Interviewer: What surface of the target does this binder cover?

Designer: The target is a bacterial DUF4258 domain-containing protein, and the binder, a nanobody, covers the edge of a strand and the helices beside it. That surface mixes exposed backbone, hydrophobic side chains and charged groups. Every structure and outcome here is a computed view of the interface, not a laboratory measurement.

Interviewer: The target sequence is: MFLNDYEFTAHAIDVIRERKISESWISDALNNPDWNTVEEDGNLHYFKNIAENNGRVLHVVVNHNAYPKRIVTVYFDRKYKTIKRVKSEE

The starting nanobody is: QVQLVETGGGSVQAGDSLTLSCAASERISGFYSIGWYRQVPGKEREPVAALNTLSGSTNYADSVEGRFTISRDNAKNTMYLRMSSLKPEDTAVYYCAATFRMSGVFDFDYWGQGTQVTVSS

Structure prediction before any mutation:
């Protein structure tokens, strides 16, 4: 899938800049997601664990019914924040 | 829906400087990338300069690097091309350009109408 098939909304650009989200993380999530879903909002939702950001999950929301496809928003999704378990292997 | 309008073109002498402006109907900060192309009569359009609005990175054609500078003023919704040490070879119609796509360098979707720059020897 080509990156040329996606455009940002102005809102997405603002969020990416404000939150200092790397373009490479967005590209990786779109091209090689860890998982994706179609949600009730009618959008495709892409998820990628970002090792460089403490394993936080980058969530990219895409309206795939537009051409080019429209990246509606991008954020680190706290819902999937992994709670580290202290291993009781002692 | 997106409109880009260039101003500042004109006739100058070799060695002179000239700054082109491009007003946008959308916020300049809302584009992924902005830039400039030019078209020499009888040739295809060629890239001149690009600015990635997220990283602030700039890219220039080899023929203009060190002489031309792309910049923007987000509050004025305006991008600029400052051209110095102009040569007759820089004579062209200059186009500002922009895209919302996460595209390659110099890959734009929206174009201005162009402004003529003429450099006399």
């Amino acid at each position: 899938m080509f990156l040329n098939d996606y455009e940002f909304t102005a809102h997405a650009i603002d969020v990416i800049r404000e939150r200092k989200i790397s373009e490479s993380w967005i590209s990786d999530a779109l091209n090689n997601p860890d998982w994706n879903t179609v949600e009730e909002d009618g959008n495709l939702h892409y998820f990628k664990n970002i090792a460089e950001n403490n394993g936080r999950v980058l969530h990219v929301v895409v309206n795939h019914n537009a051409y080019p496809k429209r990246i509606v928003t991008v954020y680190f999704d706290r819902k999937y924040k992994t709670i580290k378990r202290v291993k009781s292997e002692e | 829906q997106v409109q880009l309008v260039e101003t500042g073109g004109g006739s100058v002498q070799a060695g002179d400087s000239l700054t082109l402006s491009c007003a946008a109907s959308e916020r300049i900060s809302g584009f992924y990338s902005i830039g400039w192309y030019r078209q020499v009569p009888g040739k295809e359009r060629e890239p001149v300069a690009a600015l990635n609005t997220l990283s602030g990175s700039t890219n220039y054609a080899d023929s203009v690097e060190g002489r031309f500078t792309i910049s923007r003023d987000n509050a004025k919704n305006t991008m600029y091309l400052r051209m110095s040490s102009l040569k007759p070879e820089d004579t062209a119609v200059y186009y500002c350009a922009a895209t919302f796509r996460m595209s390659g360098v110099f890959d734009f979707d929206y174009w201005g109408q162009g402004t003529q720059v003429t450099v006399s020897s």

Numbering runs sequentially along each chain, without an antibody scheme. Each trial is compared with the parent sequence, meaning the best design so far. Do S29F and M102R together weaken or strengthen binding?

Designer: They weaken predicted binding greatly. In the parent sequence, S29 in CDR1 makes a backbone hydrogen bond to target R17, while M102 in CDR3 pairs its backbone with target Y6 and rests against target F8, E23 and S27. The variant cannot be placed reliably. A charge may be unwelcome beside target F8, but either change could be responsible.

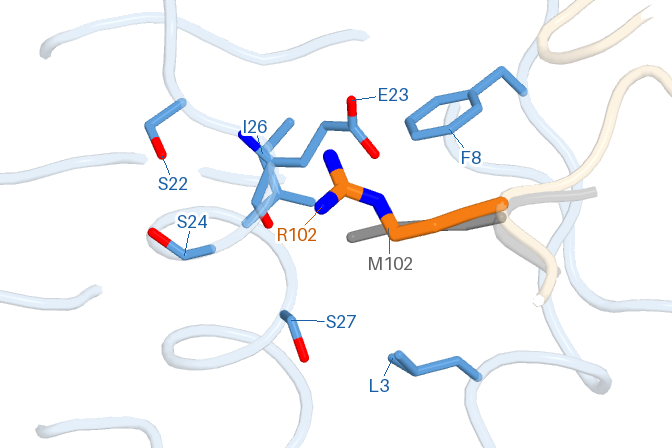
M102R is shown with the variant laid onto the earlier pose, the old side chain gray, the new one orange, and target residues including F8, E23 and S27 blue. Each close-up shows one of several predicted models, with close polar atoms joined by dashes; the description keeps to bonds found in a majority of the models.

Interviewer: Evaluate S29R with S55R: better binder, worse binder, or equivalent?

Designer: A far worse binder, by prediction, with no dependable binding arrangement. Binder S55 in CDR2 only grazes target E23, and binder S29 sits by target R17, where another arginine could be repelled. Both trials replace that small serine with something bulky, though neither isolates it.

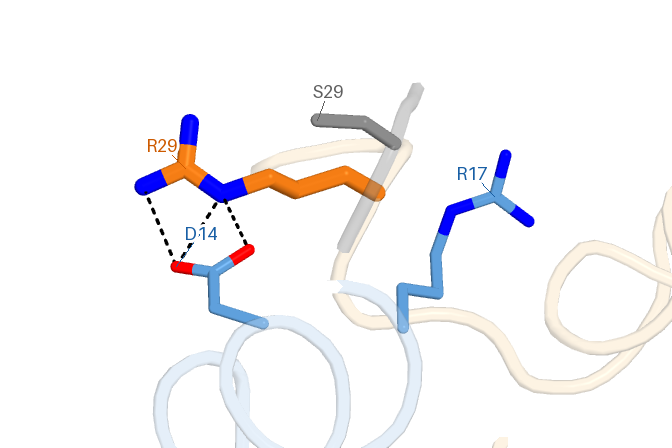
S29R is shown with target D14 and R17.

Interviewer: Does S33R push affinity up or down?

Designer: Up, in the prediction, so R33 joins the parent sequence. Neither serine nor arginine at this CDR1 position holds a steady contact with the target here, so the contacts don't explain the gain.

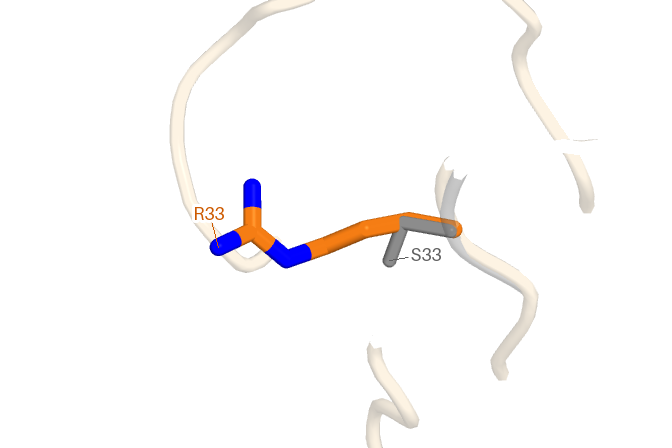
S33R is shown with no target residue close enough to draw.

Interviewer: Does Y32F weaken or strengthen binding?

Designer: It weakens modelled binding sharply. Binder Y32 in CDR1 lies against target F8, I13 and E23 and hydrogen-bonds to that glutamate. Phenylalanine keeps the packing but has no hydroxyl for the bond, and binder L54 also loses contact with target E23. The hydroxyl probably helps hold the carboxylate in place.

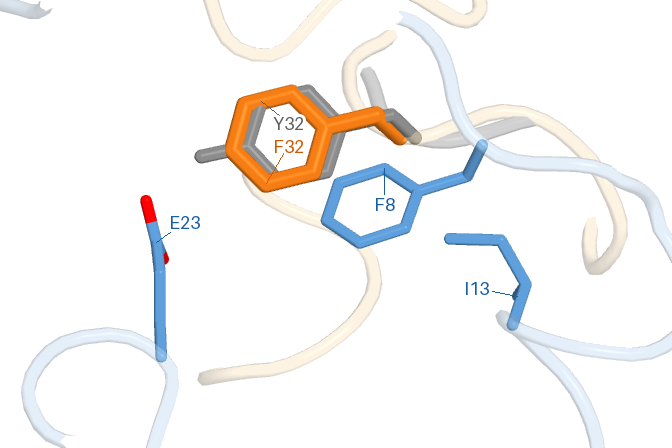
Y32F is shown with target F8, I13 and E23.

Interviewer: Is T53I better, worse, or equivalent?

Designer: A worse binder is predicted. T53 in CDR2 hydrogen-bonds to target R17 through both backbone and side chain, whereas isoleucine merely brushes target I13 and R17. Neighbouring binder L54 trades contact with target R17 for target F8. The loosened hold on the arginine is the likely cost.

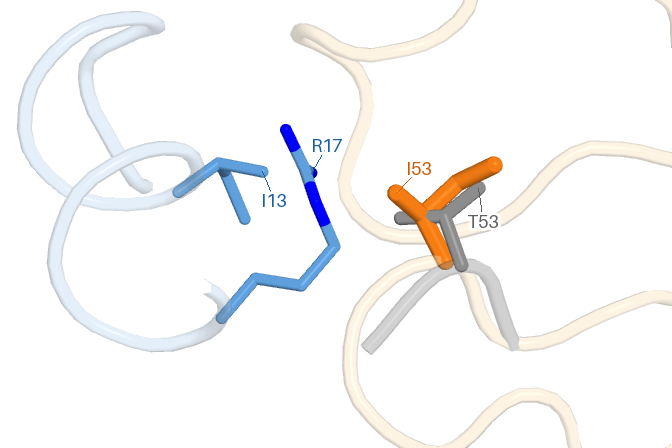
T53I is shown with target I13 and R17.

Interviewer: I'd welcome your opinion on whether N52Q moves affinity up or down.

Designer: Far down, as computed. N52 in CDR2 hydrogen-bonds to target E23, and with glutamine the nanobody has no trustworthy placement. The amide is the same but reaches one methylene further, which suggests that this site has little tolerance for extra length.

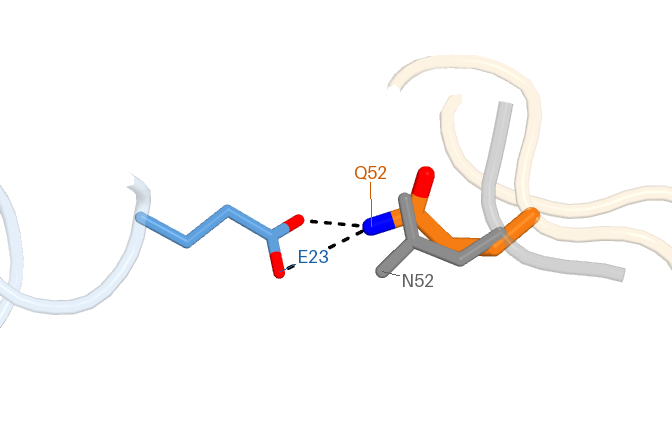
N52Q is shown with target E23.

Interviewer: Do F100W and M102H weaken or strengthen binding?

Designer: They weaken it greatly in the prediction. Both CDR3 positions keep their backbone bonds, 100 with target F8 and 102 with target Y6. But histidine gives up methionine's packing against target Y6 and S27, staying on F8 while reaching target F2 and L3 and bonding to the L3 backbone. Binder T53 also loses a hydrogen bond to target R17. Histidine may be too polar for methionine's place, though the tryptophan could share the blame.

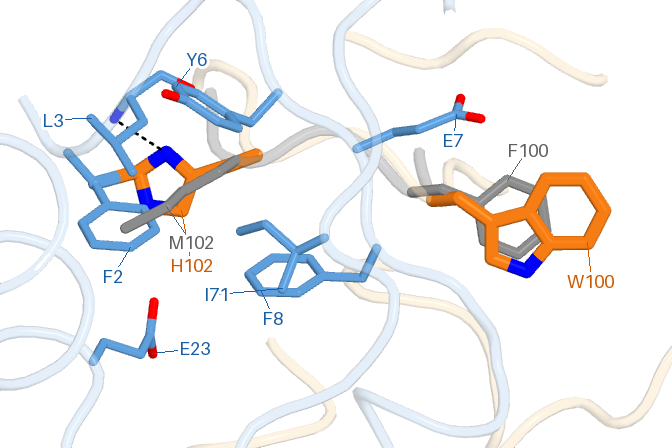
M102H and F100W are shown with target residues including F2, L3, Y6 and F8.

Interviewer: Evaluate G30A with L54R: better, worse, or equivalent?

Designer: Far worse in predicted binding, and no convincing complex emerges. In the parent sequence, G30 in CDR1 skims target A10 and I13, while binder L54 nestles among target I13, I16, R17 and E23. Arginine would bring a charge against those isoleucines and near another arginine. That is a plausible cause, but losing glycine's flexibility might matter too.

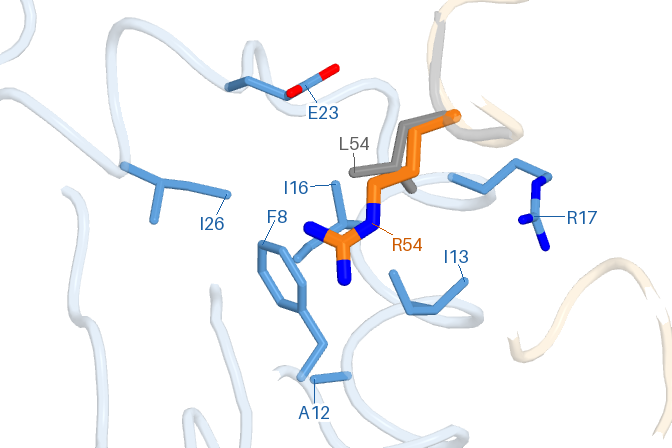
L54R is shown with the variant laid onto the earlier pose, among target residues including I13, I16, R17 and E23.

Interviewer: Which way does F100R push affinity?

Designer: Predicted affinity goes up, and R100 is carried forward alongside R33. The backbone bond with target F8 remains, and arginine adds packing against target F8 and I13. No salt bridge appears, so the benefit may come from a long, flexible chain lying where a rigid ring does not.

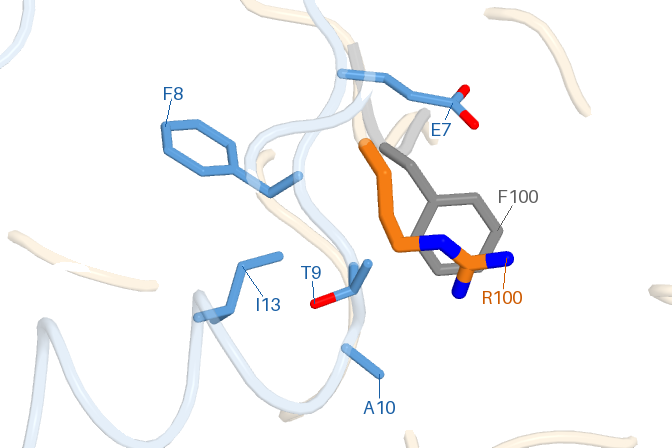
F100R is shown with target E7, F8, T9, A10 and I13.

Interviewer: Does L54Y weaken or strengthen binding?

Designer: It weakens computed binding severely. Tyrosine keeps leucine's contacts with target I16, R17 and E23 and bonds to the backbone of target I21, but leaves target I13. CDR3 changes too: binder R100 and R101 gain contacts among target N4, Y6 and E7, while binder M102 loses its backbone bond to target Y6 and its packing against Y6 and S27. The larger ring seems to disturb how the whole binder sits.

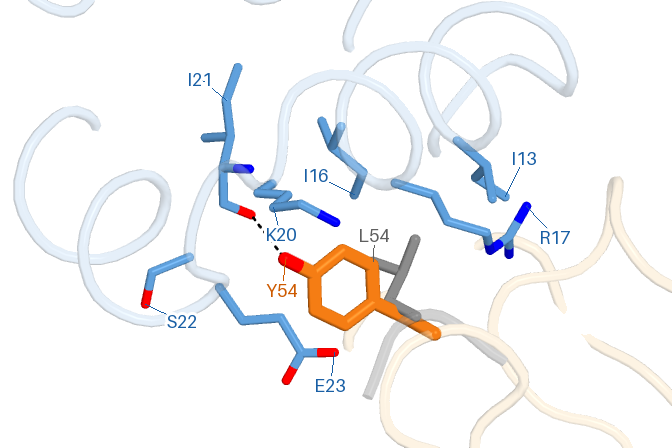
L54Y is shown with target residues including I13, I16, R17, I21 and E23.

Interviewer: With R100 now in the parent sequence, is Y32F better, worse, or equivalent?

Designer: Again a far worse binder, as modelled. The ring still meets target F8 and E23, but the hydrogen bond to E23 disappears, as does binder L54's contact with that residue. The same loss in both backgrounds supports the importance of the hydroxyl.

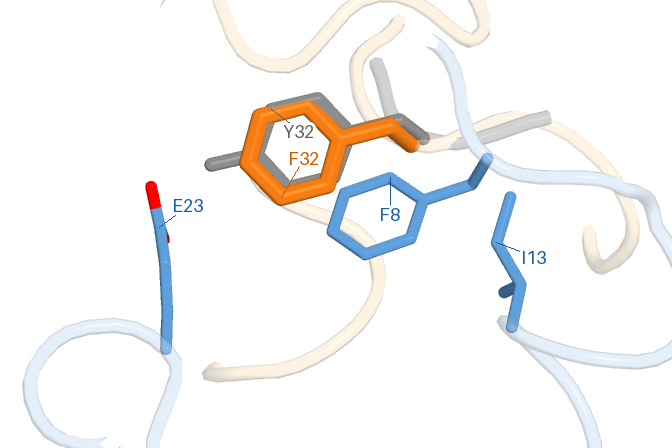
Y32F is shown beside target F8, I13 and E23.

Interviewer: Does R100M send affinity up or down?

Designer: Neither direction, it seems from the prediction, so R100 stays. Methionine keeps the backbone bond and packing with target F8, and touches target T9 in place of I13. A neutral, flexible chain doing about as well suggests that shape matters more than charge here.

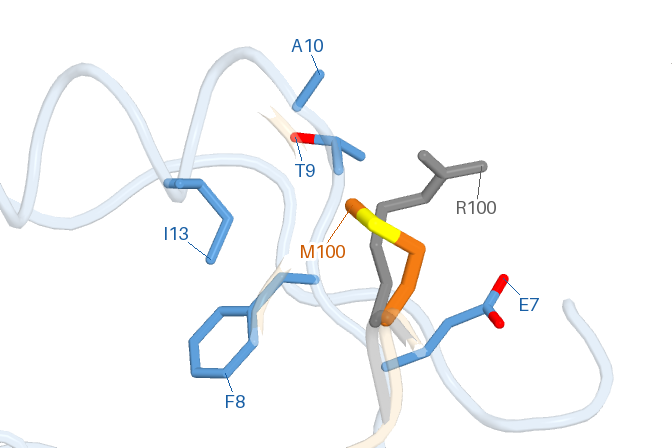
R100M is shown with target E7, F8, T9, A10 and I13.

Interviewer: Do T53L and S55N weaken or strengthen binding?

Designer: Neither; predicted binding is about steady, and the parent sequence stands. Leucine keeps the backbone bond to target R17 but loses threonine's side-chain bond. Binder L54 also comes off target R17, and binder R27 now lies near that like charge. Meanwhile, binder N55 forms a hydrogen bond to target E23, which serine scarcely reaches. The gain may offset the losses, but the pairing leaves that open.

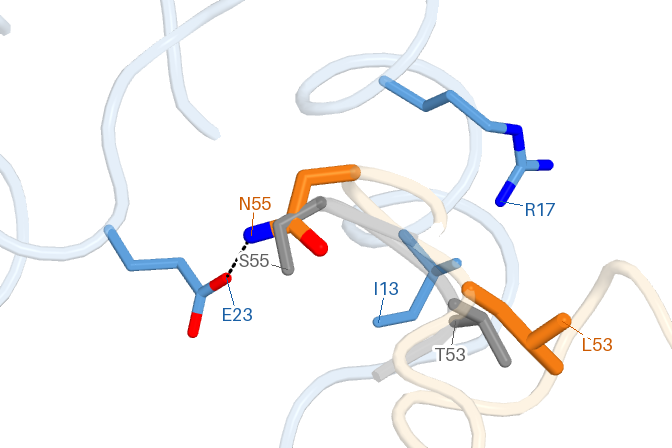
T53L and S55N are shown with target I13, R17 and E23.

Interviewer: Evaluate L54M with M102F: better, worse, or equivalent?

Designer: A better binder is predicted, and both changes enter the parent sequence. Binder F102 keeps the backbone bond to target Y6 and the packing with Y6, F8 and S27, leaves target I71, and adds target E23, I26 and L30. Binder M54 exchanges target R17 for F8 while keeping I13, I16 and E23. Elsewhere, binder R33 gains a salt bridge with target E23, binder R27 comes near target R17, and binder R101 leaves target E7. Fuller hydrophobic packing is a reasonable explanation, though neither change can take the credit alone.

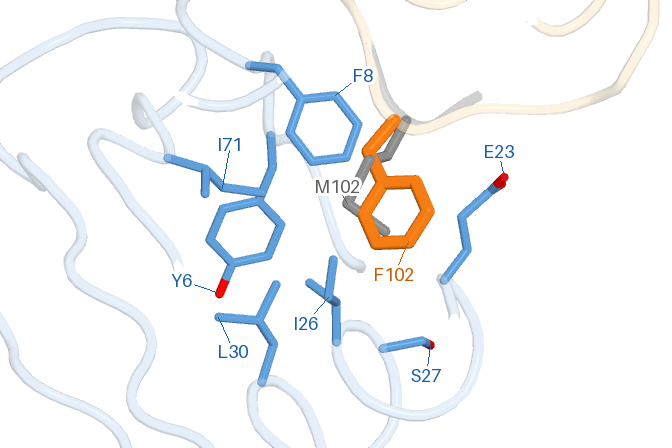
M102F is shown with target residues including Y6, F8, I26, S27 and L30.

Interviewer: What is your view of R27H: affinity up or down?

Designer: Down, in the prediction. R27 in CDR1 forms a salt bridge with target D14, and the shorter, mostly neutral histidine makes no lasting contact. The bridge appears to be worth more than any relief from repulsion by target R17.

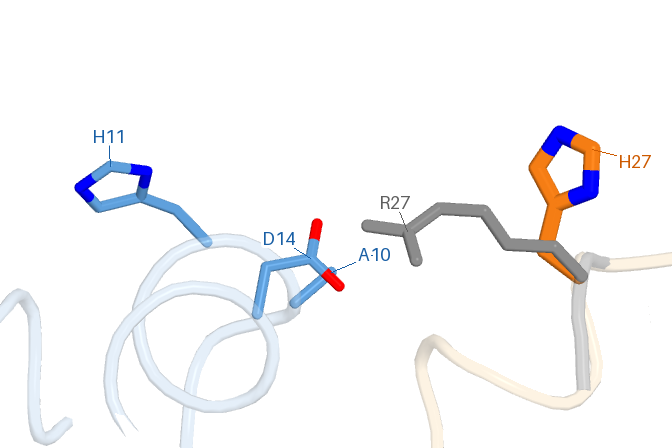
R27H is shown with target A10, H11 and D14.

Interviewer: Does M54I weaken or strengthen binding?

Designer: Neither; modelled binding is about level, so M54 remains. Isoleucine keeps target I16 and E23 but loses target F8 and I13. Binder R33's salt bridge to target E23 goes, as does the close approach of binder R27 to target R17. These effects may partly cancel, and the position seems to accept more than one medium-sized hydrophobic residue.

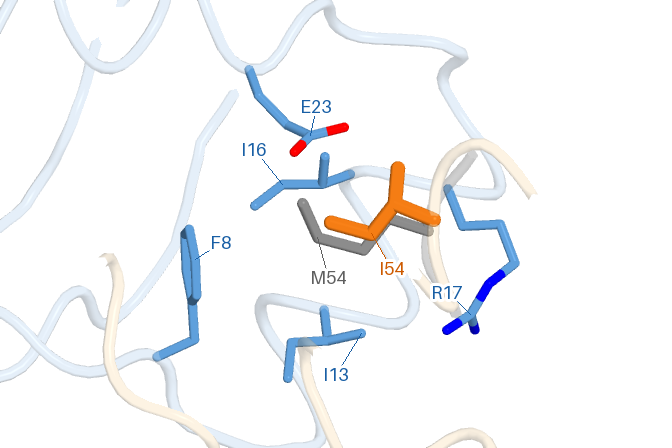
M54I is shown with target F8, I13, I16, R17 and E23.

Interviewer: Is R100F, restoring the starting residue, better, worse, or equivalent?

Designer: Worse in predicted binding. Phenylalanine retains the backbone bond with target F8 but leans on target E7 instead of F8 and I13. Binder Y32 picks up target I13, while binder T53 loses a hydrogen bond to target R17. This agrees with the earlier preference for a flexible chain at 100.

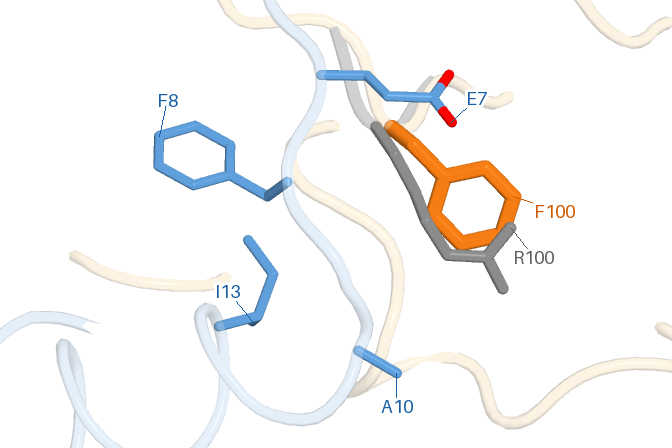
R100F is shown with target E7, F8, A10 and I13.

Interviewer: Do S29T and F102N push affinity up or down?

Designer: Far down, as computed. Threonine keeps the backbone bond to target R17 and adds packing there. Asparagine retains the backbone pairing with target Y6 and contact with F8, but abandons target E23, I26, S27 and L30, turning toward target L3 and N4 and bonding to the backbone of L3, D5 and Y6. Binder R33 loses its salt bridge, T53 a bond to target R17, and M54 its contact with target F8. New hydrogen bonds apparently cannot replace the ring's packing, although the threonine's share is not isolated.

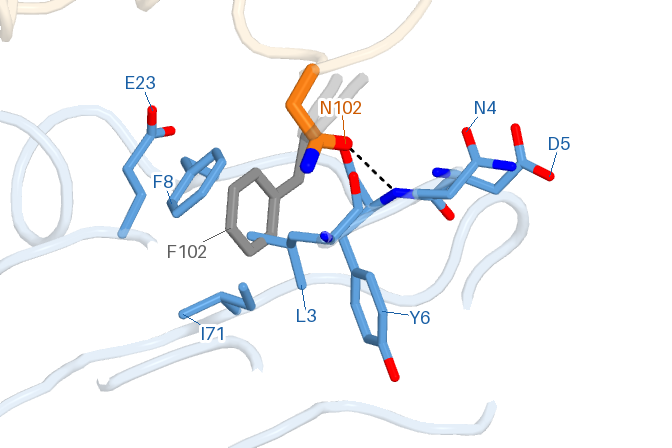
F102N is shown with target residues including L3, N4, D5, Y6 and F8.

Interviewer: Which design comes out best overall?

Designer: The one carrying S33R, L54M, F100R and M102F. It is predicted to bind far better than the start, with a confidently modelled interface. Its sequence is: QVQLVETGGGSVQAGDSLTLSCAASERISGFYRIGWYRQVPGKEREPVAALNTMSGSTNYADSVEGRFTISRDNAKNTMYLRMSSLKPEDTAVYYCAATRRFSGVFDFDYWGQGTQVTVSS

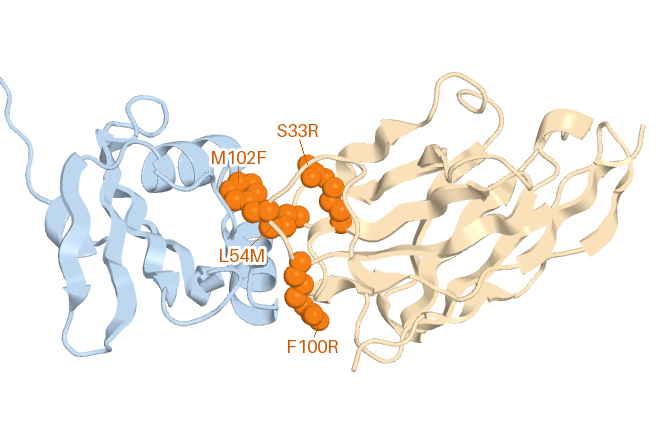
The whole final complex is shown with the target pale blue, the binder pale orange, and the side chains that differ from the start as orange spheres.

Interviewer: What does this target want from a binder?

Designer: The predictions favor a CDR3 that pairs its backbone with the target strand, binder 100 with target F8 and binder 102 with target Y6. At 100 they prefer a long, flexible chain, arginine or methionine, to phenylalanine. At 102 they favor a hydrophobic residue, with phenylalanine reaching target I26 and L30, and at 54 a medium-sized one, such as methionine, isoleucine or leucine, beside target I16.

Around that core, they favor well-placed partners for the target's charges: binder Y32 and N52 for target E23, binder S29 and T53 for target R17, and binder R27 for target D14. Arginine is also favored at binder 33, though its bridge to target E23 appears in only some designs.

They argue against removing the hydroxyl at 32, lengthening the amide at 52, putting tyrosine at 54, or giving up the salt bridge at 27 or the hydrogen bonds at 53 without compensation. With less certainty, because those changes come in pairs, they also disfavor polar or charged residues at 102, arginine at 54 and bulky residues at 29.